Student: The target is a glutathione S-transferase from Actinomycetes, possibly just one domain. The site combines helices, strands and loops, and the binder is an antibody Fv, numbered sequentially along each chain.

Target: MSPHRLFHLVPEAGWRGTGEAYAPDSLRTEGFVHLSTAAQVAGTAGRFFADVDDLLVLHVEVPTDDPHLRWEPAEGPRGTDDFPHYHRALPRHYVVATSRWRSGADRLGRES

Starting binder: VH: QITLKESGPTLVKPTQTLTLTCTFSGFSVSSGRLSFSWIRQPPGKALEWLASIYYNNQKYYNPSLKSRLTVTKDTSKNQVVLTMTNMDPVDTATYYCARQVAFRLLYWGQGTLVTVSS VL: DIQMTQSPSSLSTSVGDRVTITCRASQDIKIYVAWYQQKPGKAPKLLIYDASLPFSGVASRFSGSGSGTDFTFTISSLQPEDVATYFCQQGKTQSITFGQGTKLEIK

Tutor: None of these binders has been made or tested; their structures and binding effects are all predictions.

Student: The first step pairs heavy G26D in CDR-H1 with light S52N in CDR-L2. G26 has no steady target contact, and S52 grazes target R70. Is predicted binding stronger or weaker?

Tutor: Stronger, so this becomes the incumbent, the best design so far and the base for the next step. D26 still lacks a partner and N52 only grazes R70, so the contacts neither explain the gain nor single out either substitution.

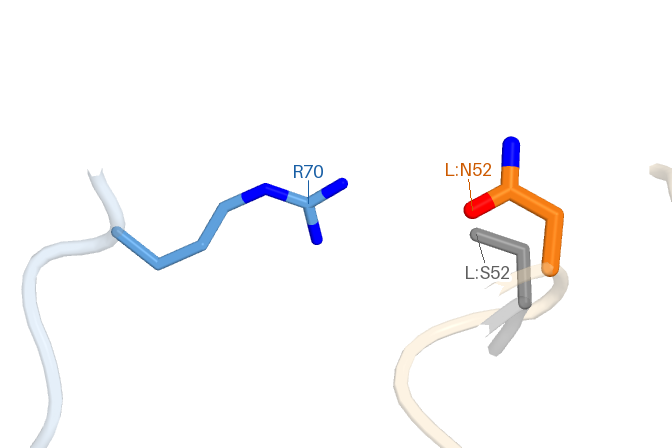
Light S52N beside target R70, with the old side chain gray, the new one orange and the target blue. Each close-up shows one of several predicted models, with close polar atoms joined by dashes; the text follows the consensus of the predictions, so the two can differ.

Student: Light Q94, in CDR-L3, makes no consistent contact. Does Q94T give better predicted affinity than the incumbent has?

Tutor: No, far poorer. The variant has no reliable pose on the target, and the old contacts do not reveal why.

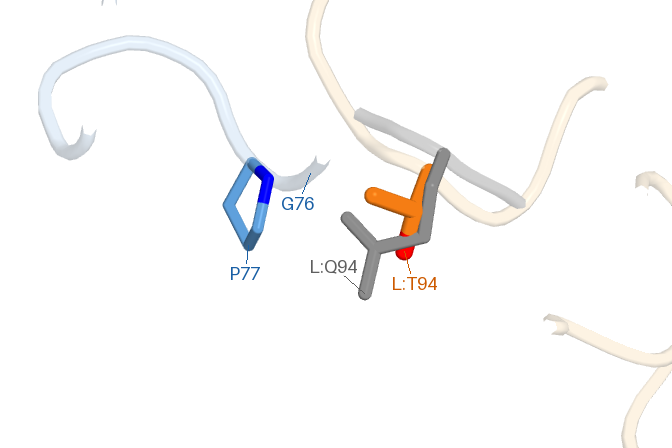
Light Q94T, overlaid on the incumbent's pose, near target G76 and P77.

Student: Heavy N56, in CDR-H2, brushes target E75. What consequence is N56I expected to have?

Tutor: Predicted binding becomes weaker, so N56 stays. I56 does pack against target R47 and E75, but a hydrocarbon side chain may be a poor neighbour for those charged groups.

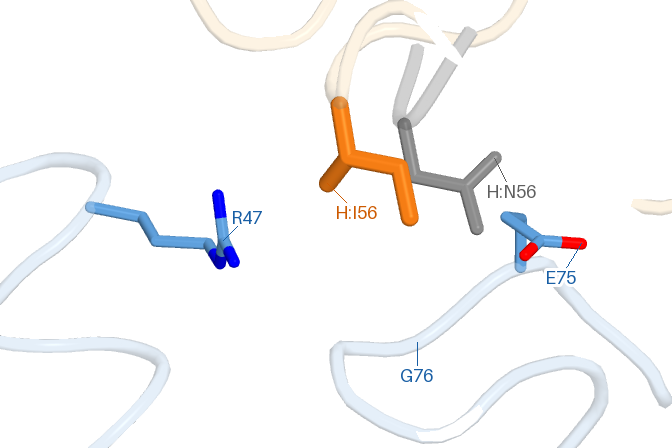
Heavy N56I with target R47, E75 and G76.

Student: Suppose I introduce heavy Y60I and F103Q. Y60, in CDR-H2, skims target G76 and P77, while F103, in CDR-H3, rests on target P73. What happens to modelled binding?

Tutor: It decreases sharply, and neither is kept. I60 packs against P77, but Q103 holds no steady contact. Heavy Y55 also leaves target F48, although heavy Y54 and light Q94 reach P77 and heavy Y107 hydrogen-bonds to the target R28 backbone. Losing an aromatic ring against proline is a plausible cost, but the pair cannot isolate it.

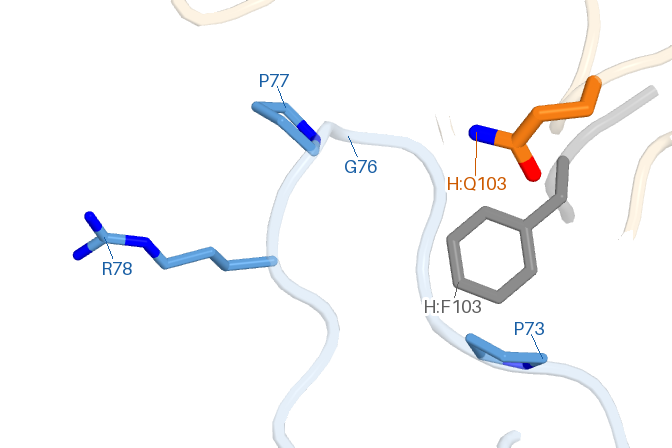
Heavy F103Q with target P73, G76, P77 and R78.

Student: Heavy N56 lightly touches target E75, and light Q94 has no regular partner. Is the target predicted to be held less tightly after N56S with Q94K?

Tutor: Yes, much less tightly, with no dependable pose to inspect. Both positions have fared badly with other replacements, so either could be responsible. The incumbent stands.

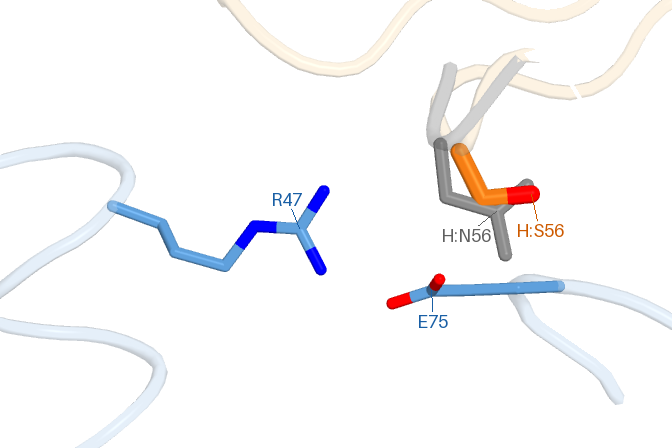
Heavy N56S, placed on the incumbent's pose, beside target R47 and E75.

Student: Take heavy Y54L in CDR-H2 with light Y32H in CDR-L1. Y54 lies against target E75 and G76, and Y32 has no stable contact in the incumbent. Stronger or weaker in the prediction?

Tutor: Stronger, and both are carried forward. L54 keeps the packing against E75, while H32 settles against target P73. Smaller side chains may fit this stretch better, though their separate contributions are unknown.

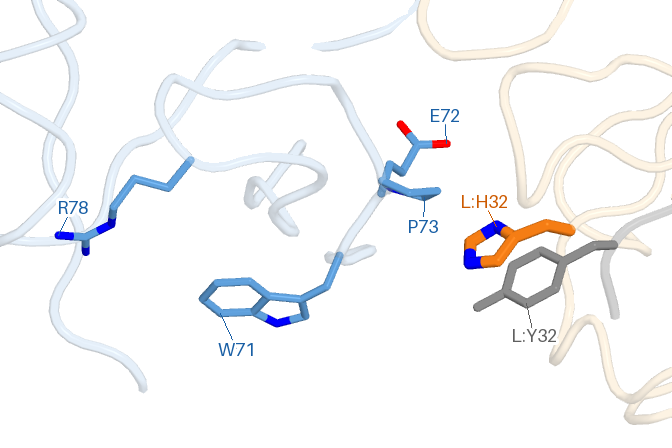
Light Y32H with target W71, E72, P73 and R78.

Student: Heavy R104, in CDR-H3, forms a salt bridge with target E72. Does R104Y improve on the incumbent's computed affinity?

Tutor: No, it is far poorer, and no convincing pose emerges. Tyrosine cannot supply a positive charge. That probably matters all the more because light D50, also negative, sits near E72.

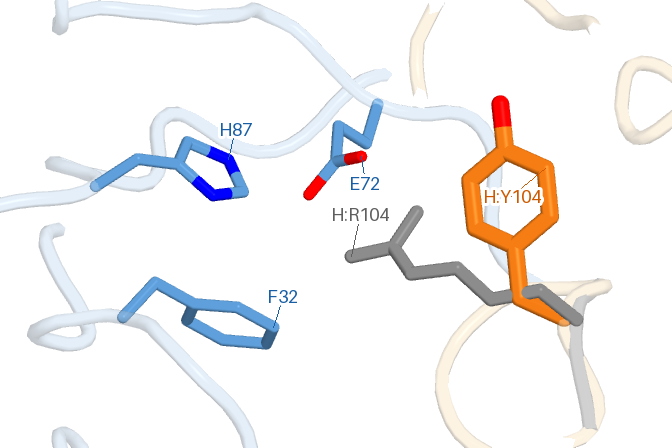
Heavy R104Y, overlaid on the incumbent's pose, with target F32, E72 and H87.

Student: What is the predicted consequence of heavy R104Y together with light H32S, replacing the partners of target E72 and P73 respectively?

Tutor: Binding becomes much weaker in the model, again without a trustworthy pose. R104Y alone suffices for such a loss, so this says little about serine. R104 and H32 stay.

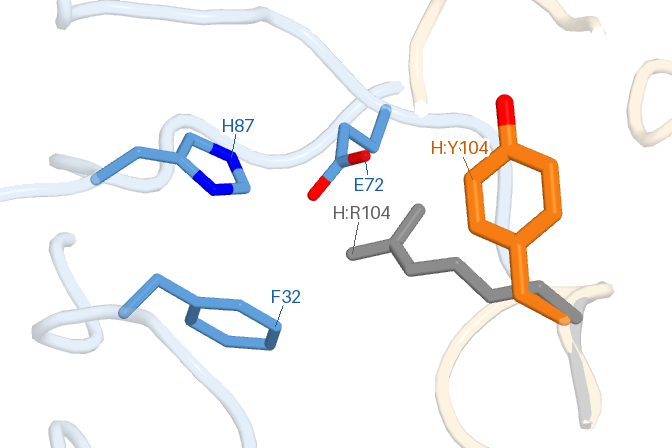
Heavy R104Y in the paired variant, placed on the incumbent's pose, near target F32, E72 and H87.

Student: Say I combine heavy N57D in CDR-H2 with light L53F in CDR-L2. N57 has no lasting contact, and L53 packs against target R70 and H87. What happens to predicted binding?

Tutor: It falls steeply, so the pair is dropped. F53 keeps both partners and adds target H68, heavy Y60 gains a hydrogen bond to target E75, and D57 stays unengaged. Those contacts do not explain the loss. An added negative charge in the loop facing E75, or an awkwardly bulky ring, might.

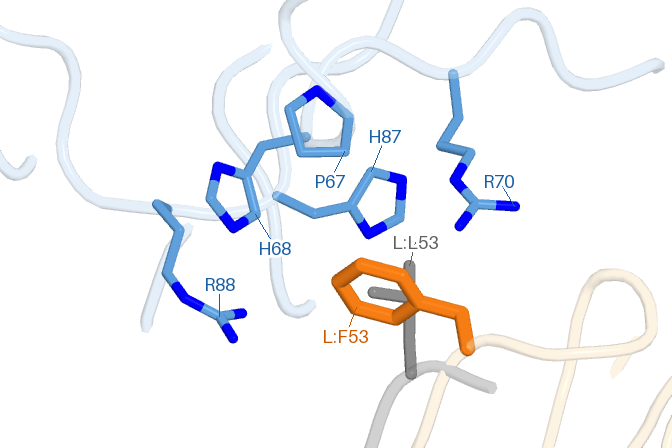
Light L53F among target P67, H68, R70, H87 and R88.

Student: Heavy G32, in CDR-H1, just reaches target F48, and light G91, in CDR-L3, grazes target P73. Should we expect looser binding after G32F with G91Y?

Tutor: Yes, far looser in the prediction, so both glycines stay. The rings pack against those same partners and light Q94 hydrogen-bonds to target T80. However, target E30 loses its salt bridge with heavy R99 and its packing with heavy V101. The added bulk may reshape the loops or shift the binder.

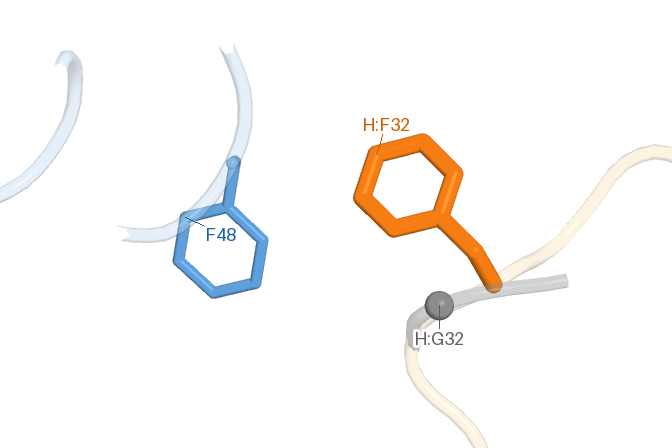
Heavy G32F beside target F48, with the earlier binder laid onto the new pose.

Student: Now consider light H32Y with light Q94T. H32 rests on target P73, and Q94 now brushes target E75. Is modelled binding stronger or weaker?

Tutor: Much weaker, with no reliable placement, and the incumbent holds. Q94T was very costly by itself earlier, so the restored tyrosine cannot be judged separately.

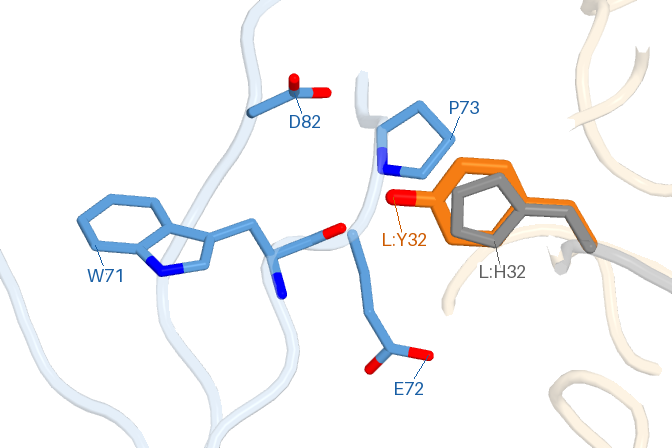
Light H32Y, overlaid on the incumbent's pose, with target W71, E72, P73 and D82.

Student: Heavy V29, in CDR-H1, has no steady partner on the target. Does V29T give better predicted affinity?

Tutor: No, about equal, so it is not adopted. The threonine is likewise unengaged. The salt bridge from heavy R99 to target E30 disappears, which suggests that its loss alone does not explain the result of replacing the two glycines.

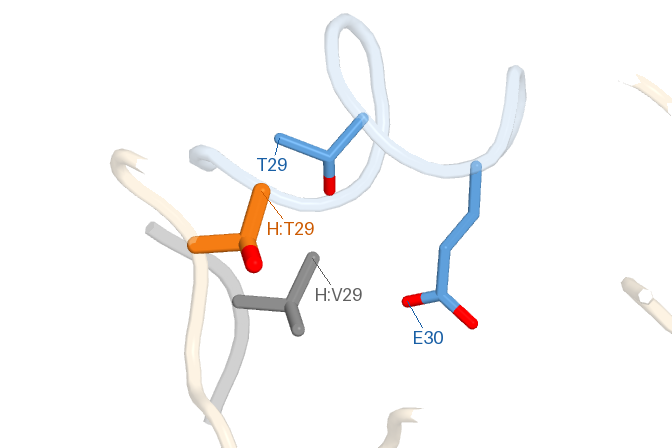
Heavy V29T near the target's T29 and E30.

Student: Heavy Q58, in CDR-H2, makes glancing contact with target E75. What does Q58R do to computed binding?

Tutor: It strengthens it, giving a new incumbent. R58 forms a salt bridge with E75 and hydrogen-bonds to the backbone of target G76 and P77. Heavy Y55 gains packing against E75 and a hydrogen bond to its backbone, and heavy N56 also hydrogen-bonds to E75. Arginine's reach and charge appear to suit both the carboxylate and the backbone carbonyls, perhaps steadying the neighbouring contacts.

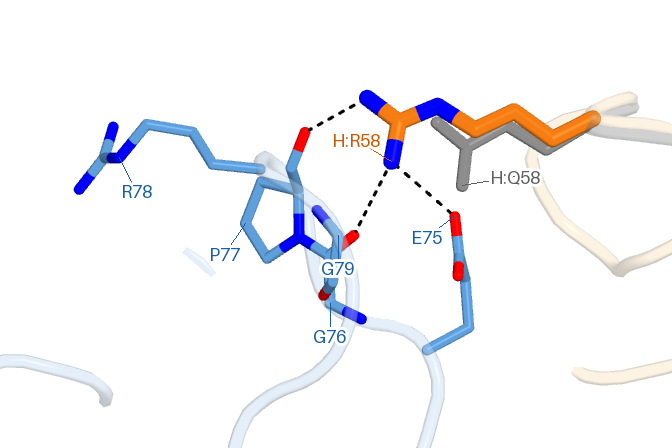
Heavy Q58R with target E75, G76, P77, R78 and G79.

Student: Suppose I make heavy D26Q and R58Y. D26 has no consistent contact, while R58 engages target E75, G76 and P77. What happens to expected binding?

Tutor: It decreases greatly, and neither is retained. Q26 stays unengaged, and Y58 merely packs against P77. Heavy N56 loses its hold on E75, although heavy F103 now packs there. Losing the polar network is the likeliest cause, but D26Q may contribute.

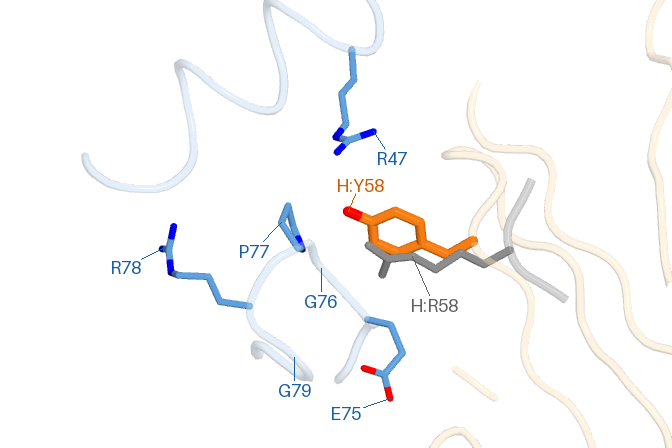
Heavy R58Y with target R47 and the stretch from E75 to G79.

Student: In CDR-H3, heavy A102 skims target P73 and A74, and heavy R104 pairs with target E72. Is the target predicted to be bound less tightly after A102M with R104N?

Tutor: Yes, far less tightly, and the pose is uncertain. Asparagine, like tyrosine, cannot preserve the salt bridge, though crowding by methionine is also possible. The incumbent remains.

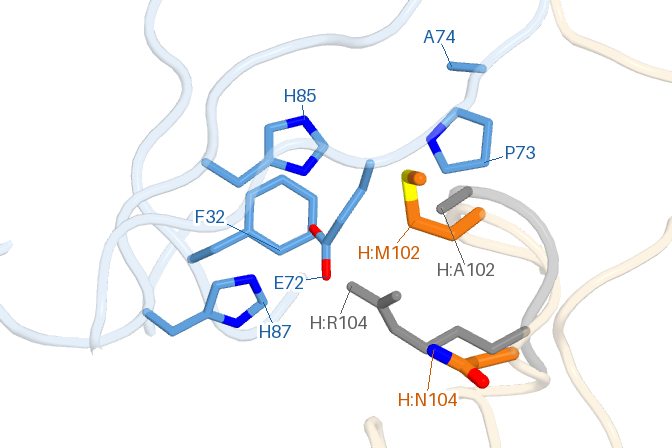
Heavy A102M and R104N, placed on the incumbent's pose, with target F32, E72, P73, A74, H85 and H87.

Student: Which design ranks highest overall?

Tutor: The one carrying heavy G26D, Y54L and Q58R with light Y32H and S52N. Its predicted binding is far better than the starting binder's, and its interface is confidently modelled, with light N52 now hydrogen-bonding to target R70.

Final binder: VH: QITLKESGPTLVKPTQTLTLTCTFSDFSVSSGRLSFSWIRQPPGKALEWLASILYNNRKYYNPSLKSRLTVTKDTSKNQVVLTMTNMDPVDTATYYCARQVAFRLLYWGQGTLVTVSS VL: DIQMTQSPSSLSTSVGDRVTITCRASQDIKIHVAWYQQKPGKAPKLLIYDANLPFSGVASRFSGSGSGTDFTFTISSLQPEDVATYFCQQGKTQSITFGQGTKLEIK

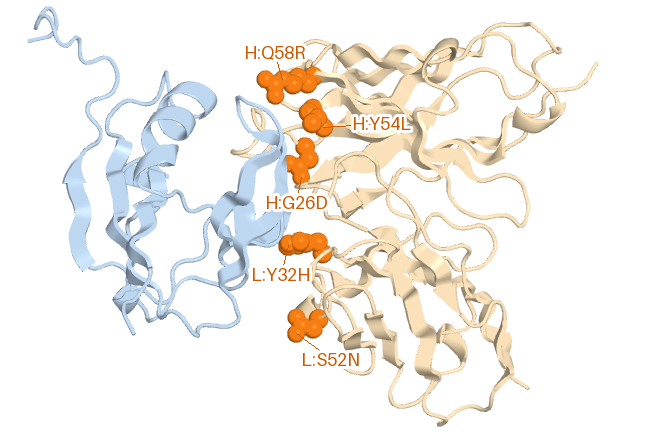
The whole final complex, with the target pale blue, the binder pale orange and side chains that differ from the start as orange spheres.

Student: So what does this target want from a binder?

Tutor: The predictions favor arginines facing two target glutamates: heavy R104 at E72 and heavy R58 at E75, each supported by a single substitution. Heavy Y55, N56 and Y60 surround E75 with hydrogen bonds.

The evidence on packing comes from paired substitutions and is less certain. It favors the rings of heavy F103 and light H32 against target P73, leucine at heavy 54 against E75, and leucine at light 53 against target R70 and H87. Heavy R33, V101 and L106 and light Y49 also line the interface, but no step varies them.

The predictions argue against neutralizing heavy R58 or R104, putting isoleucine at heavy 56 or threonine at light 94, and placing large rings at both heavy 32 and light 91. They favor matched charges and hydrogen bonds over simply adding bulk.